A protein surface that mixes acidic side chains with exposed tyrosines and methionines poses a double problem. Its charged groups give up water reluctantly unless offered a polar partner, while its rings and nonpolar chains need a close fit. Such a site on the mRNA interferase YafO from Alteromonadales was the target here, and the binder was an antibody Fv. Every structure and binding effect described below was predicted by computation, and none was measured.

Target sequence: MEVSVEFSAKLEAGIEQYEFKIKPLQADLEAYFSGIKKPHYLGKDAPFERPEGIESAEVHHLHVFIEGISCLDTWEKSKTSDSYIVYTYGYMNEDAHLVMAIIKDGAHKKCRNHSTMRDFKKIAEEFREKC

Starting antibody: VH: EVKLEESGGGLVQPGGSMKLSCAASGFNILRRHFDWVRQSPEKGLEWVAEIKNIYYNYAIHYAESVKGRFTVSRDDSKSSVYLQMNSLRAEDTGIYYCSGSKMQYWGQGTLVTVSA VL: QVVLTQSPGIMSASPGEKVTITCSASSSVSYFYWFQQKPGTSPKLWIYSTSKLASGVPARFRGSGSGTSYSLTISRMEAEDAATYYCQQSSDKTATFGGGTKLEIK

Co-folded model of the target and the binder:
């Protein structure tokens, strides 16, 4: 099984501002998507259902726990947070993944923004056309 | 290497019941949707049902010809997909395939014969 | 429900001939596919997204179409291309197959 995780060019250009190190995060996501291990800071994983039409692009949000930002009580109860890894995966190669954004705080509100979600949809569609 | 293997086919009388199994290996099925597709000389390939993954709440869709008689299920912990067939009719006779990941992967099929 | 009508139902072609198989849909479709099947084997995904070749499919195959009219073309027939070809459409909720086209080598 050849799980891969890429980061969008825009995300790579700004990654240091997200308080994540790409290589450790990439390895953790590879283990998660392979079904080997789910790191404790990764939580609920679900597709976006809004706006209309987003479903076909398989844009997903994966909740993450970030020390000092996330609410521990909410995390312990439901594995949800206001911090997302936003990703998609390939159309024919479902083991190929593209991380499009890491939102460390205010993810719920940011993902209600129509322009933001349209951009995710476009990036996901381009990736899924290639994969 | 991805492998799907159907089992449970055989001879059954009209009105009878039968349960097919599809065992998947070589990938993590949590992200995958699965289809049942049947084939007969009279109708060729005929889509029967789809079951979506856990992220889509295991949503199920059926062909009109089988709705109310067939039930799809899956058990992700056993890497398996199932087709429960009830009230079988002669026209349900055929080879039943399990197919996954936008029909990229197919099992070898299992023969179901509905005959008095 | 979308009905797919394939034409012809059966045909023969000599090595090197151009082959075209058509598939007509009763209404516009979202996702369009072609499958190849040889006797005694399971169907294989051959073309997806109307025109994209599945892994391992020879470059002599092409898919095209839009709306309700789709085709599969082989630029130069080879003996190994003798098979039955099925078109297929799908949506989020349903899928349907065409009746098949049996392609034989002369």
């Amino acid at each position: 099984m050849e799980v891969s995780v890429e980061f969008s060019a825009k995300l790579e250009a700004g990654i240091e501002q997200y308080e994540f190190k790409i290589k450790p995060l990439q390895a953790d996501l590879e283990a998660y998507f392979s079904g080997i291990k789910k790191p404790h800071y990764l939580g609920k994983d679900a597709p976006f259902e809004r706006p209309e039409g987003i479903e076909s692009a398989e844009v997903h949000h994966l909740h993450v726990f970030i020390e000092g930002i996330s609410c521990l009580d909410t995390w312990e109860k439901s594995k949800t947070s206001d911090s997302y890894i936003v990703y998609t995966y390939g159309y024919m190669n479902e083991d190929a993944h593209l991380v499009m954004a890491i939102i460390k705080d205010g993810a719920h509100k940011k993902c209600r923004n129509h322009s933001t979600m349209r951009d995710f949809k476009k990036i996901a569609e381009e990736f899924r056309e290639k994969c | 290497e991805v492998k799907l293997e159907e089992s449970g086919g055989g001879l059954v009388q009209p009105g009878g019941s039968m349960k097919l199994s599809c065992a998947a290996s070589g990938f993590n099925i949590l992200r995958r949707h699965f289809d049942w597709v049947r084939q007969s000389p009279e109708k060729g390939l005929e889509w029967v049902a789809e079951i979506k993954n856990i992220y889509y709440n295991y949503a199920i869709h059926y062909a009109e010809s089988v709705k109310g008689r067939f039930t799809v299920s899956r058990d992700d912990s056993k890497s398996s997909v199932y087709l429960q067939m009830n009230s079988l009719r002669a026209e349900d006779t055929g080879i039943y395939y399990c197919s996954g990941s936008k029909m990229q992967y197919w099992g070898q099929g299992t023969l179901v014969t509905v005959s008095a | 429900q979308v009905v797919l009508t394939q034409s012809p139902g059966i045909m023969s072609a000599s090595p090197g001939e151009k082959v075209t198989i058509t598939c007509s849909a009763s209404s516009s479709v979202s996702y369009f596919y072609w499958f190849q099947q040889k006797p005694g084997t399971s169907p294989k995904l051959w073309i997806y997204s109307t025109s994209k070749l599945a892994s391992g499919v020879p470059a002599r195959f092409r898919g095209s179409g839009s709306g309700t009219s789709y085709s599969l073309t082989i630029s130069r027939m080879e003996a190994e291309d003798a098979a039955t070809y099925y078109c297929q459409q799908s949506s989020d909720k349903t899928a349907t197959f065409g009746g098949g086209t049996k392609l034989e080598i002369k």

Residues are numbered sequentially along each chain, without an antibody numbering scheme, and the antibody's are marked heavy or light.

In the starting model, heavy R31 lay against target Y87 and Y89 and hydrogen bonded to the former, while heavy R32 formed salt bridges with target E94 and D95. Heavy Y55 rested on target D45, and heavy Y56 on target P47 and E58. Heavy S101, K102 and Q104 joined light Y33 and Y48 around the target loop bearing Y91, M92 and E94, and light K52 paired with target E129. This design was the current lead at the outset, and each step added mutations to the lead of the moment.

The first step changed Q to H at heavy position 104, Y to N at light 31 and Y to H at light 48. When these were applied, binding was predicted to weaken. Heavy H104 preserved the glutamine's hydrogen bond to the backbone of target M92 and also reached target M1. The smaller ring at light 48, however, held target M92 without covering Y91, and light Y33 lost its hydrogen bond to that same tyrosine. A looser hold on target Y91 was a plausible cause, although heavy R31 also changed partners.

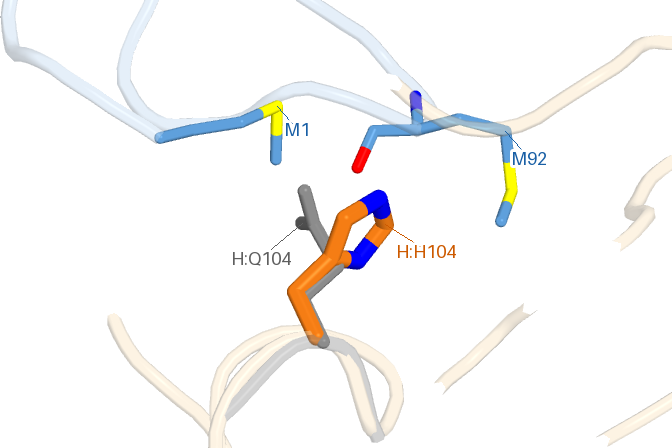
Q to H at heavy 104 beside target M1 and M92, with the old binder laid onto the new pose, the old side chain gray, the new one orange and target residues blue. Only one of the repeated predictions is pictured each time, with dashes for its possible hydrogen bonds; some don't hold up in repeat predictions, and the text doesn't count them.

Following Y to W at heavy 55, Y to F at heavy 56 and S to N at heavy 101, the antibody was expected to bind far more weakly. The tryptophan spread from target D45 onto P47 and H60. But heavy F56, lacking a hydroxyl, lost the hydrogen bond to target E58 along with the packing on P47, and heavy N101 did not reproduce the serine's bond to target E94. Extra aromatic surface apparently could not pay for these losses.

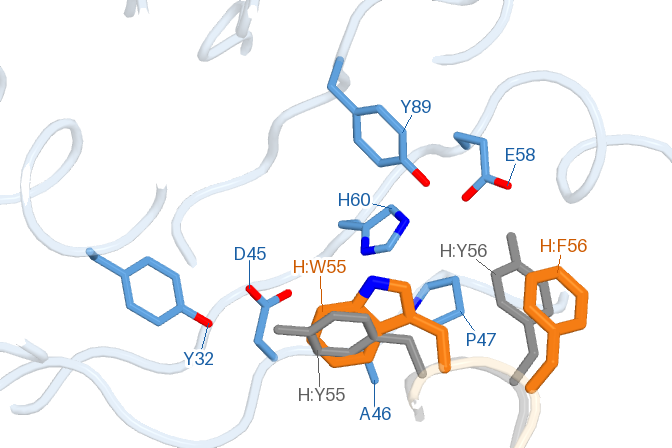
Y to W at heavy 55 and Y to F at heavy 56, near target D45, P47, E58 and H60.

N to F at heavy 28, K to Y at heavy 102 and Y to L at light 31 yielded a much looser binder in the prediction. No reliable pose emerged, so the new contacts could not be read. The original residues at heavy 28 and light 31 had only grazed the target, whereas heavy K102 had packed against target Y91, bonded to its backbone and formed a salt bridge with target E94. Losing the lysine was therefore the likeliest explanation.

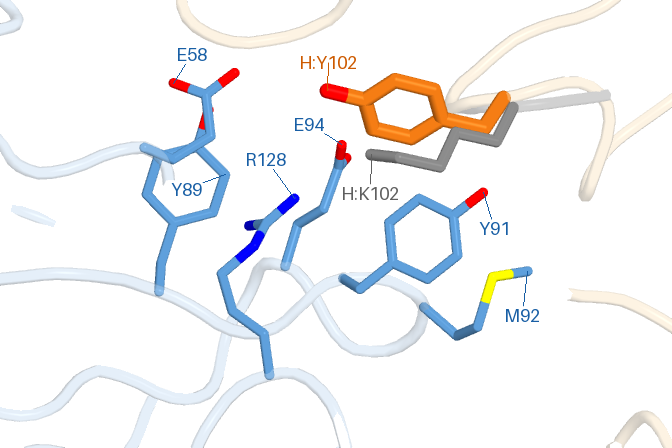
K to Y at heavy 102, with target Y91, M92, E94 and R128.

For Y to F at heavy 55 with S to I at heavy 101, predicted affinity went down. Like tryptophan, phenylalanine extended onto target P47 and H60. Isoleucine found target M1, but its side chain could offer no hydrogen bond to target E94. Heavy R31 also left target Y87 and Y89, and light Y48 slipped off target Y91, so the cost may have been spread across the interface.

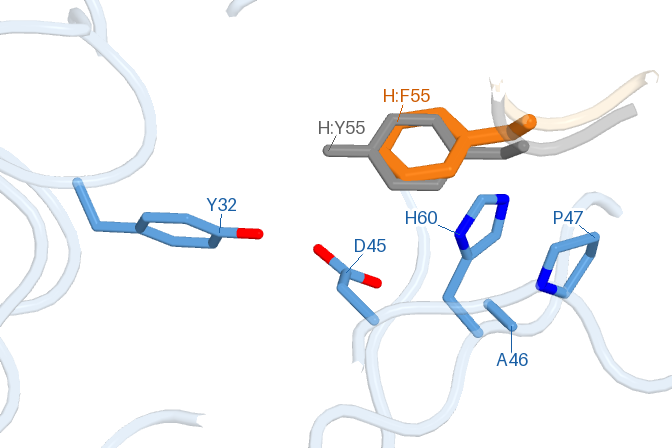
Y to F at heavy 55, near target D45, P47 and H60.

The next step paired R to Q at heavy 31 with K to V at heavy 102, and computed binding deteriorated sharply relative to the current lead. The complex could not be placed with confidence. Each mutation removed a positive charge facing an acidic site, and valine has neither the reach nor the amine that had let lysine engage target E94, which probably contributed.

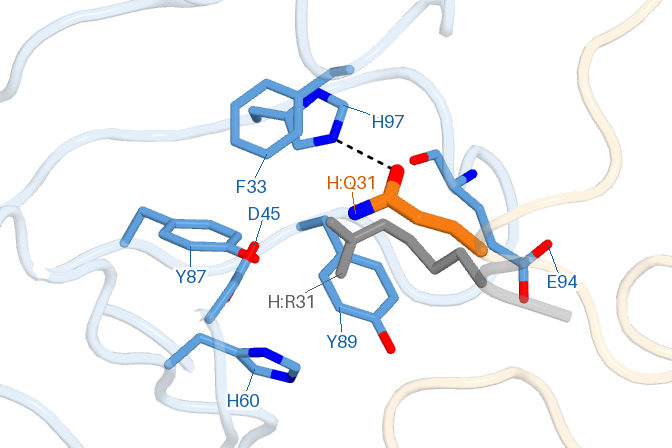
R to Q at heavy 31, with target D45, Y87 and Y89.

When R to Q at heavy 31 was modeled with Y to F at light 48, the complex was destabilized. The glutamine bonded to and leaned on target H97, giving up the arginine's contacts with target Y87 and Y89. Light F48 kept target M92 but lost Y91. This decline was smaller than the preceding one, which hinted that the valine at heavy 102 had done considerable harm there, though neither step isolated a mutation.

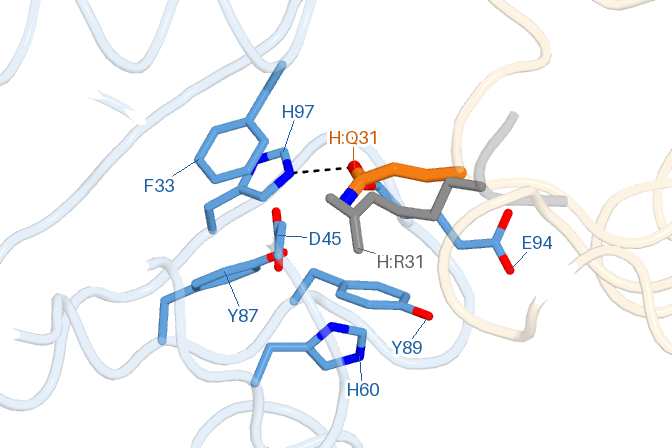
R to Q at heavy 31, with target Y87, Y89 and H97.

When R to N at heavy 32, S to R at heavy 101 and Y to M at light 48 were applied, the hold on the target was predicted to weaken greatly. Without a trustworthy pose, only the old contacts offered clues. Heavy R32 had paired with target E94 and D95, and an arginine at heavy 101 apparently did not compensate, perhaps because it was too bulky for the serine's place.

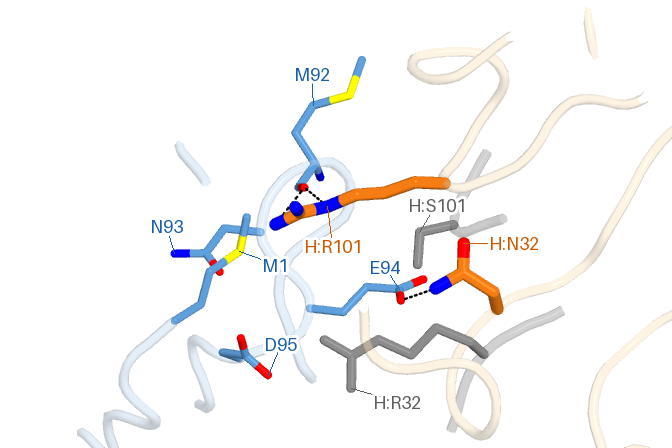
S to R at heavy 101 and R to N at heavy 32, with target M92, E94 and D95.

Following Y to L at heavy 56, S to F at heavy 101 and K to R at light 52, modeled binding was much weaker. The pose was again uncertain. Arginine conserved the charge that had faced target E129, so suspicion fell more naturally on the heavy mutations, which removed the hydroxyls bonded to target E58 and E94. The starting design remained the current lead.

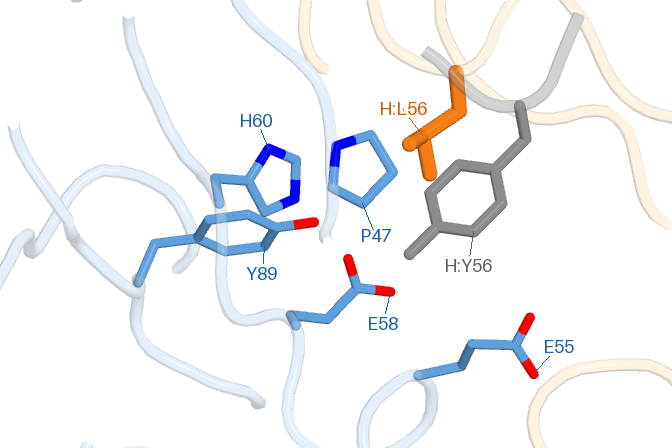
Y to L at heavy 56, with target P47, E58 and H60.

Y to P at heavy 55, Y to E at light 31 and T to S at light 94 yielded a binder predicted to be tighter. Proline maintained the contact with target D45, and light E31 hydrogen bonded to target Y91, which the old tyrosine had only brushed. Light 94 had no lasting contact before or after. Meanwhile heavy R31 gave up packing on target Y89, settled against F33 and gained a salt bridge with D45. The compact proline may have made room for that pairing, but its share could not be separated from the others. All three mutations were carried forward.

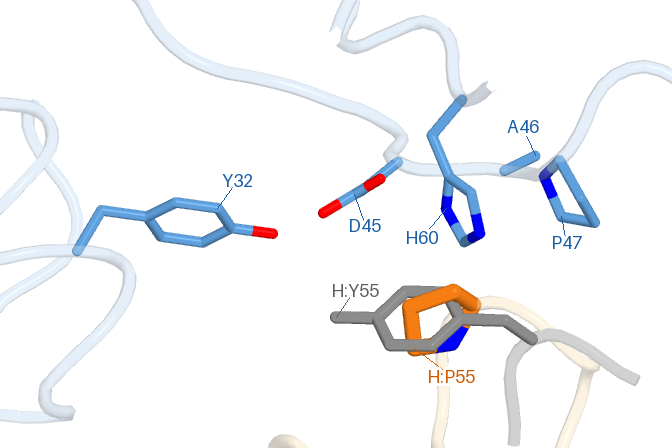
Y to P at heavy 55, near target D45, A46 and P47.

With N to Y at heavy 53, I to K at heavy 54 and A to M at light 54, predicted affinity went up. None of these positions had touched the target consistently. Now heavy Y53 hydrogen bonded to target Y89, and light M54 laid its flexible, nonpolar chain against target M92, while heavy K54 stayed out of contact. Longer side chains seemed to extend the interface without disturbing it, and this design became the current lead.

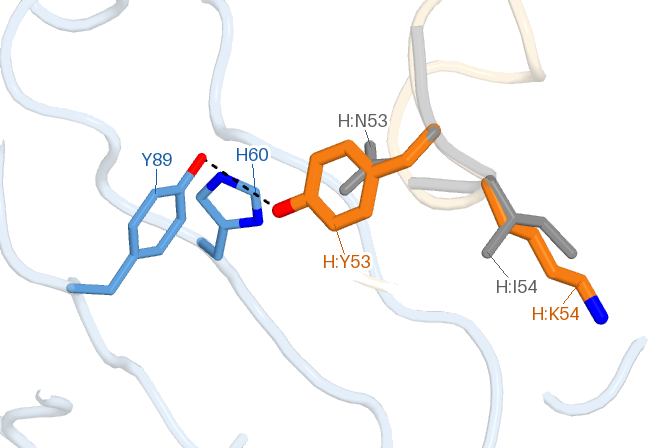
N to Y at heavy 53 and I to K at heavy 54, with target H60 and Y89.

Next came N to Y at heavy 28 and L to G at heavy 30, and relative to the current lead, computed binding improved. In that lead, heavy N28 had come to rest on target S34 and bond to the backbone of F33 and S34. Tyrosine exchanged those bonds for packing across target S34 and G35, small residues that can let a ring approach closely. Heavy G30 made no stable contact, and heavy Y56 lost a contact it had acquired with target H60. The contacts alone did not clearly explain the gain, though glycine may have eased the loop's shape. Both mutations were kept.

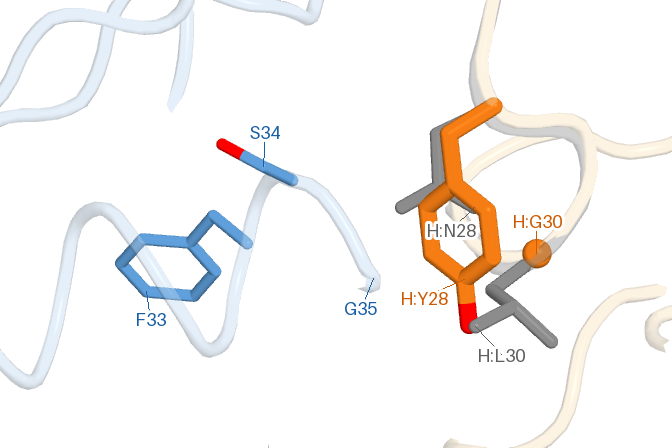
N to Y at heavy 28 and L to G at heavy 30, near target F33, S34 and G35.

When G to W at heavy 26, Y to D at heavy 56 and K to H at heavy 102 were modeled, the complex was strongly destabilized. Histidine retained the contacts with target Y91 but, being mostly neutral, lacked the salt bridge to target E94. Aspartate lost the tyrosine's hold on target P47 and E58, possibly repelled by the latter, and tryptophan found no steady partner. The pose also shifted, and heavy Y53 lost its bond to target Y89.

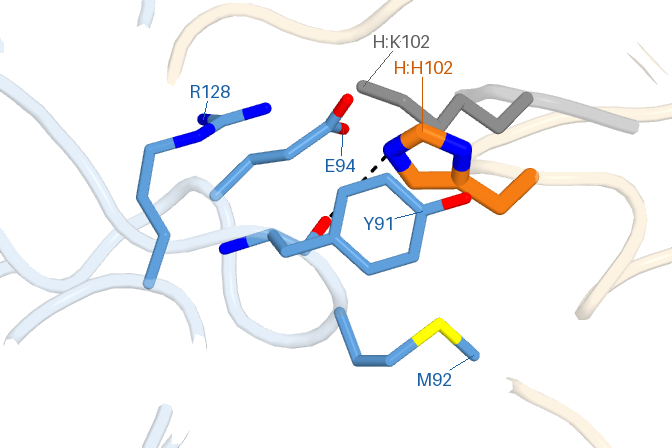
K to H at heavy 102, with target Y91, M92, E94 and R128.

When G to N at heavy 26, Y to W at heavy 28 and Y to K at light 48 were applied, binding was expected to weaken greatly. Locally, little looked amiss: heavy N26 skimmed target M1, heavy W28 added target F33, and light K48 still lay against target Y91 and M92. Yet the unmutated heavy K102 lost its bonds to target E94 and the Y91 backbone. The new positive charge nearby may have displaced it, which shows why contacts beyond the mutated positions deserve inspection.

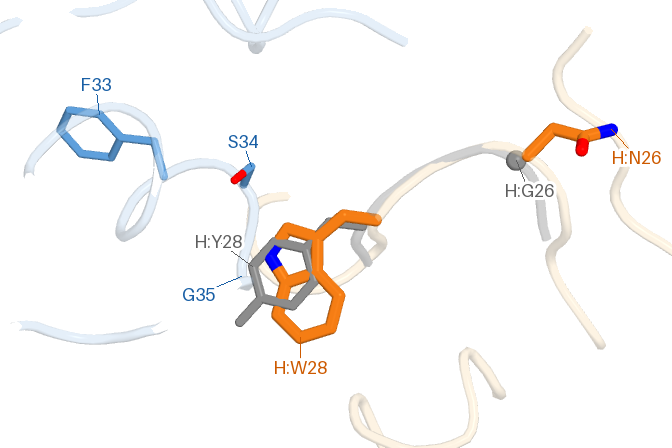
Y to W at heavy 28 and G to N at heavy 26, with target F33, S34 and G35.

Following K to R at heavy 54, P to L at heavy 55 and K to G at heavy 102, the antibody was predicted to bind far more weakly. Leucine still met target D45, but heavy R54 brought its positive charge near target K38, and glycine made none of the lysine's contacts with target Y91 and E94. Both the repulsion and the missing anchor probably mattered.

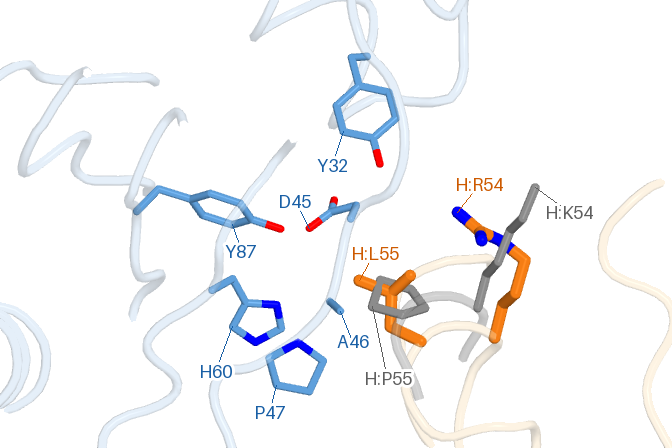
P to L at heavy 55 and K to R at heavy 54, with target D45, P47 and H60.

The best design overall came from the eleventh step. It carried heavy Y28, G30, Y53, K54 and P55 with light E31, M54 and S94, and it was predicted to bind far better than the start, through a confidently modeled interface.

Final antibody: VH: EVKLEESGGGLVQPGGSMKLSCAASGFYIGRRHFDWVRQSPEKGLEWVAEIKYKPYNYAIHYAESVKGRFTVSRDDSKSSVYLQMNSLRAEDTGIYYCSGSKMQYWGQGTLVTVSA VL: QVVLTQSPGIMSASPGEKVTITCSASSSVSEFYWFQQKPGTSPKLWIYSTSKLMSGVPARFRGSGSGTSYSLTISRMEAEDAATYYCQQSSDKSATFGGGTKLEIK

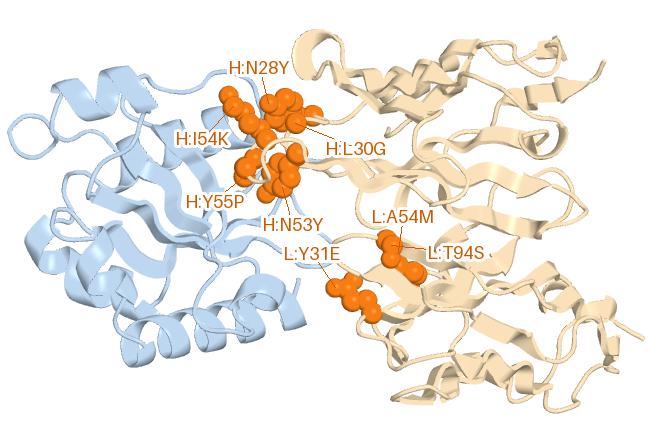
The whole final complex, with the target pale blue, the antibody pale orange and side chains that differ from the start shown as orange spheres.

For this target, the predictions favored positive charges and hydroxyls opposite the acidic residues: heavy K102 and a small S101 at target E94, heavy R32 at target E94 and D95, heavy R31 at target D45, heavy Y56 at target E58 and light K52 at target E129. Heavy K102 stood out despite its closeness to target R128, since every design that replaced it fared far worse, although always alongside other mutations. Around target Y91 and M92, the favored arrangement kept light Y33, light Y48 and heavy Q104. Gains came in groups of mutations around this core, including a compact proline at heavy 55, tyrosines at heavy 28 and 53, glutamate at light 31 and methionine at light 54. The predictions argued against enlarging heavy 101, replacing the tyrosines at heavy 56 or light 48, removing the arginines at heavy 31 and 32, or adding nonpolar bulk at the expense of a bond to one of the target's carboxylates.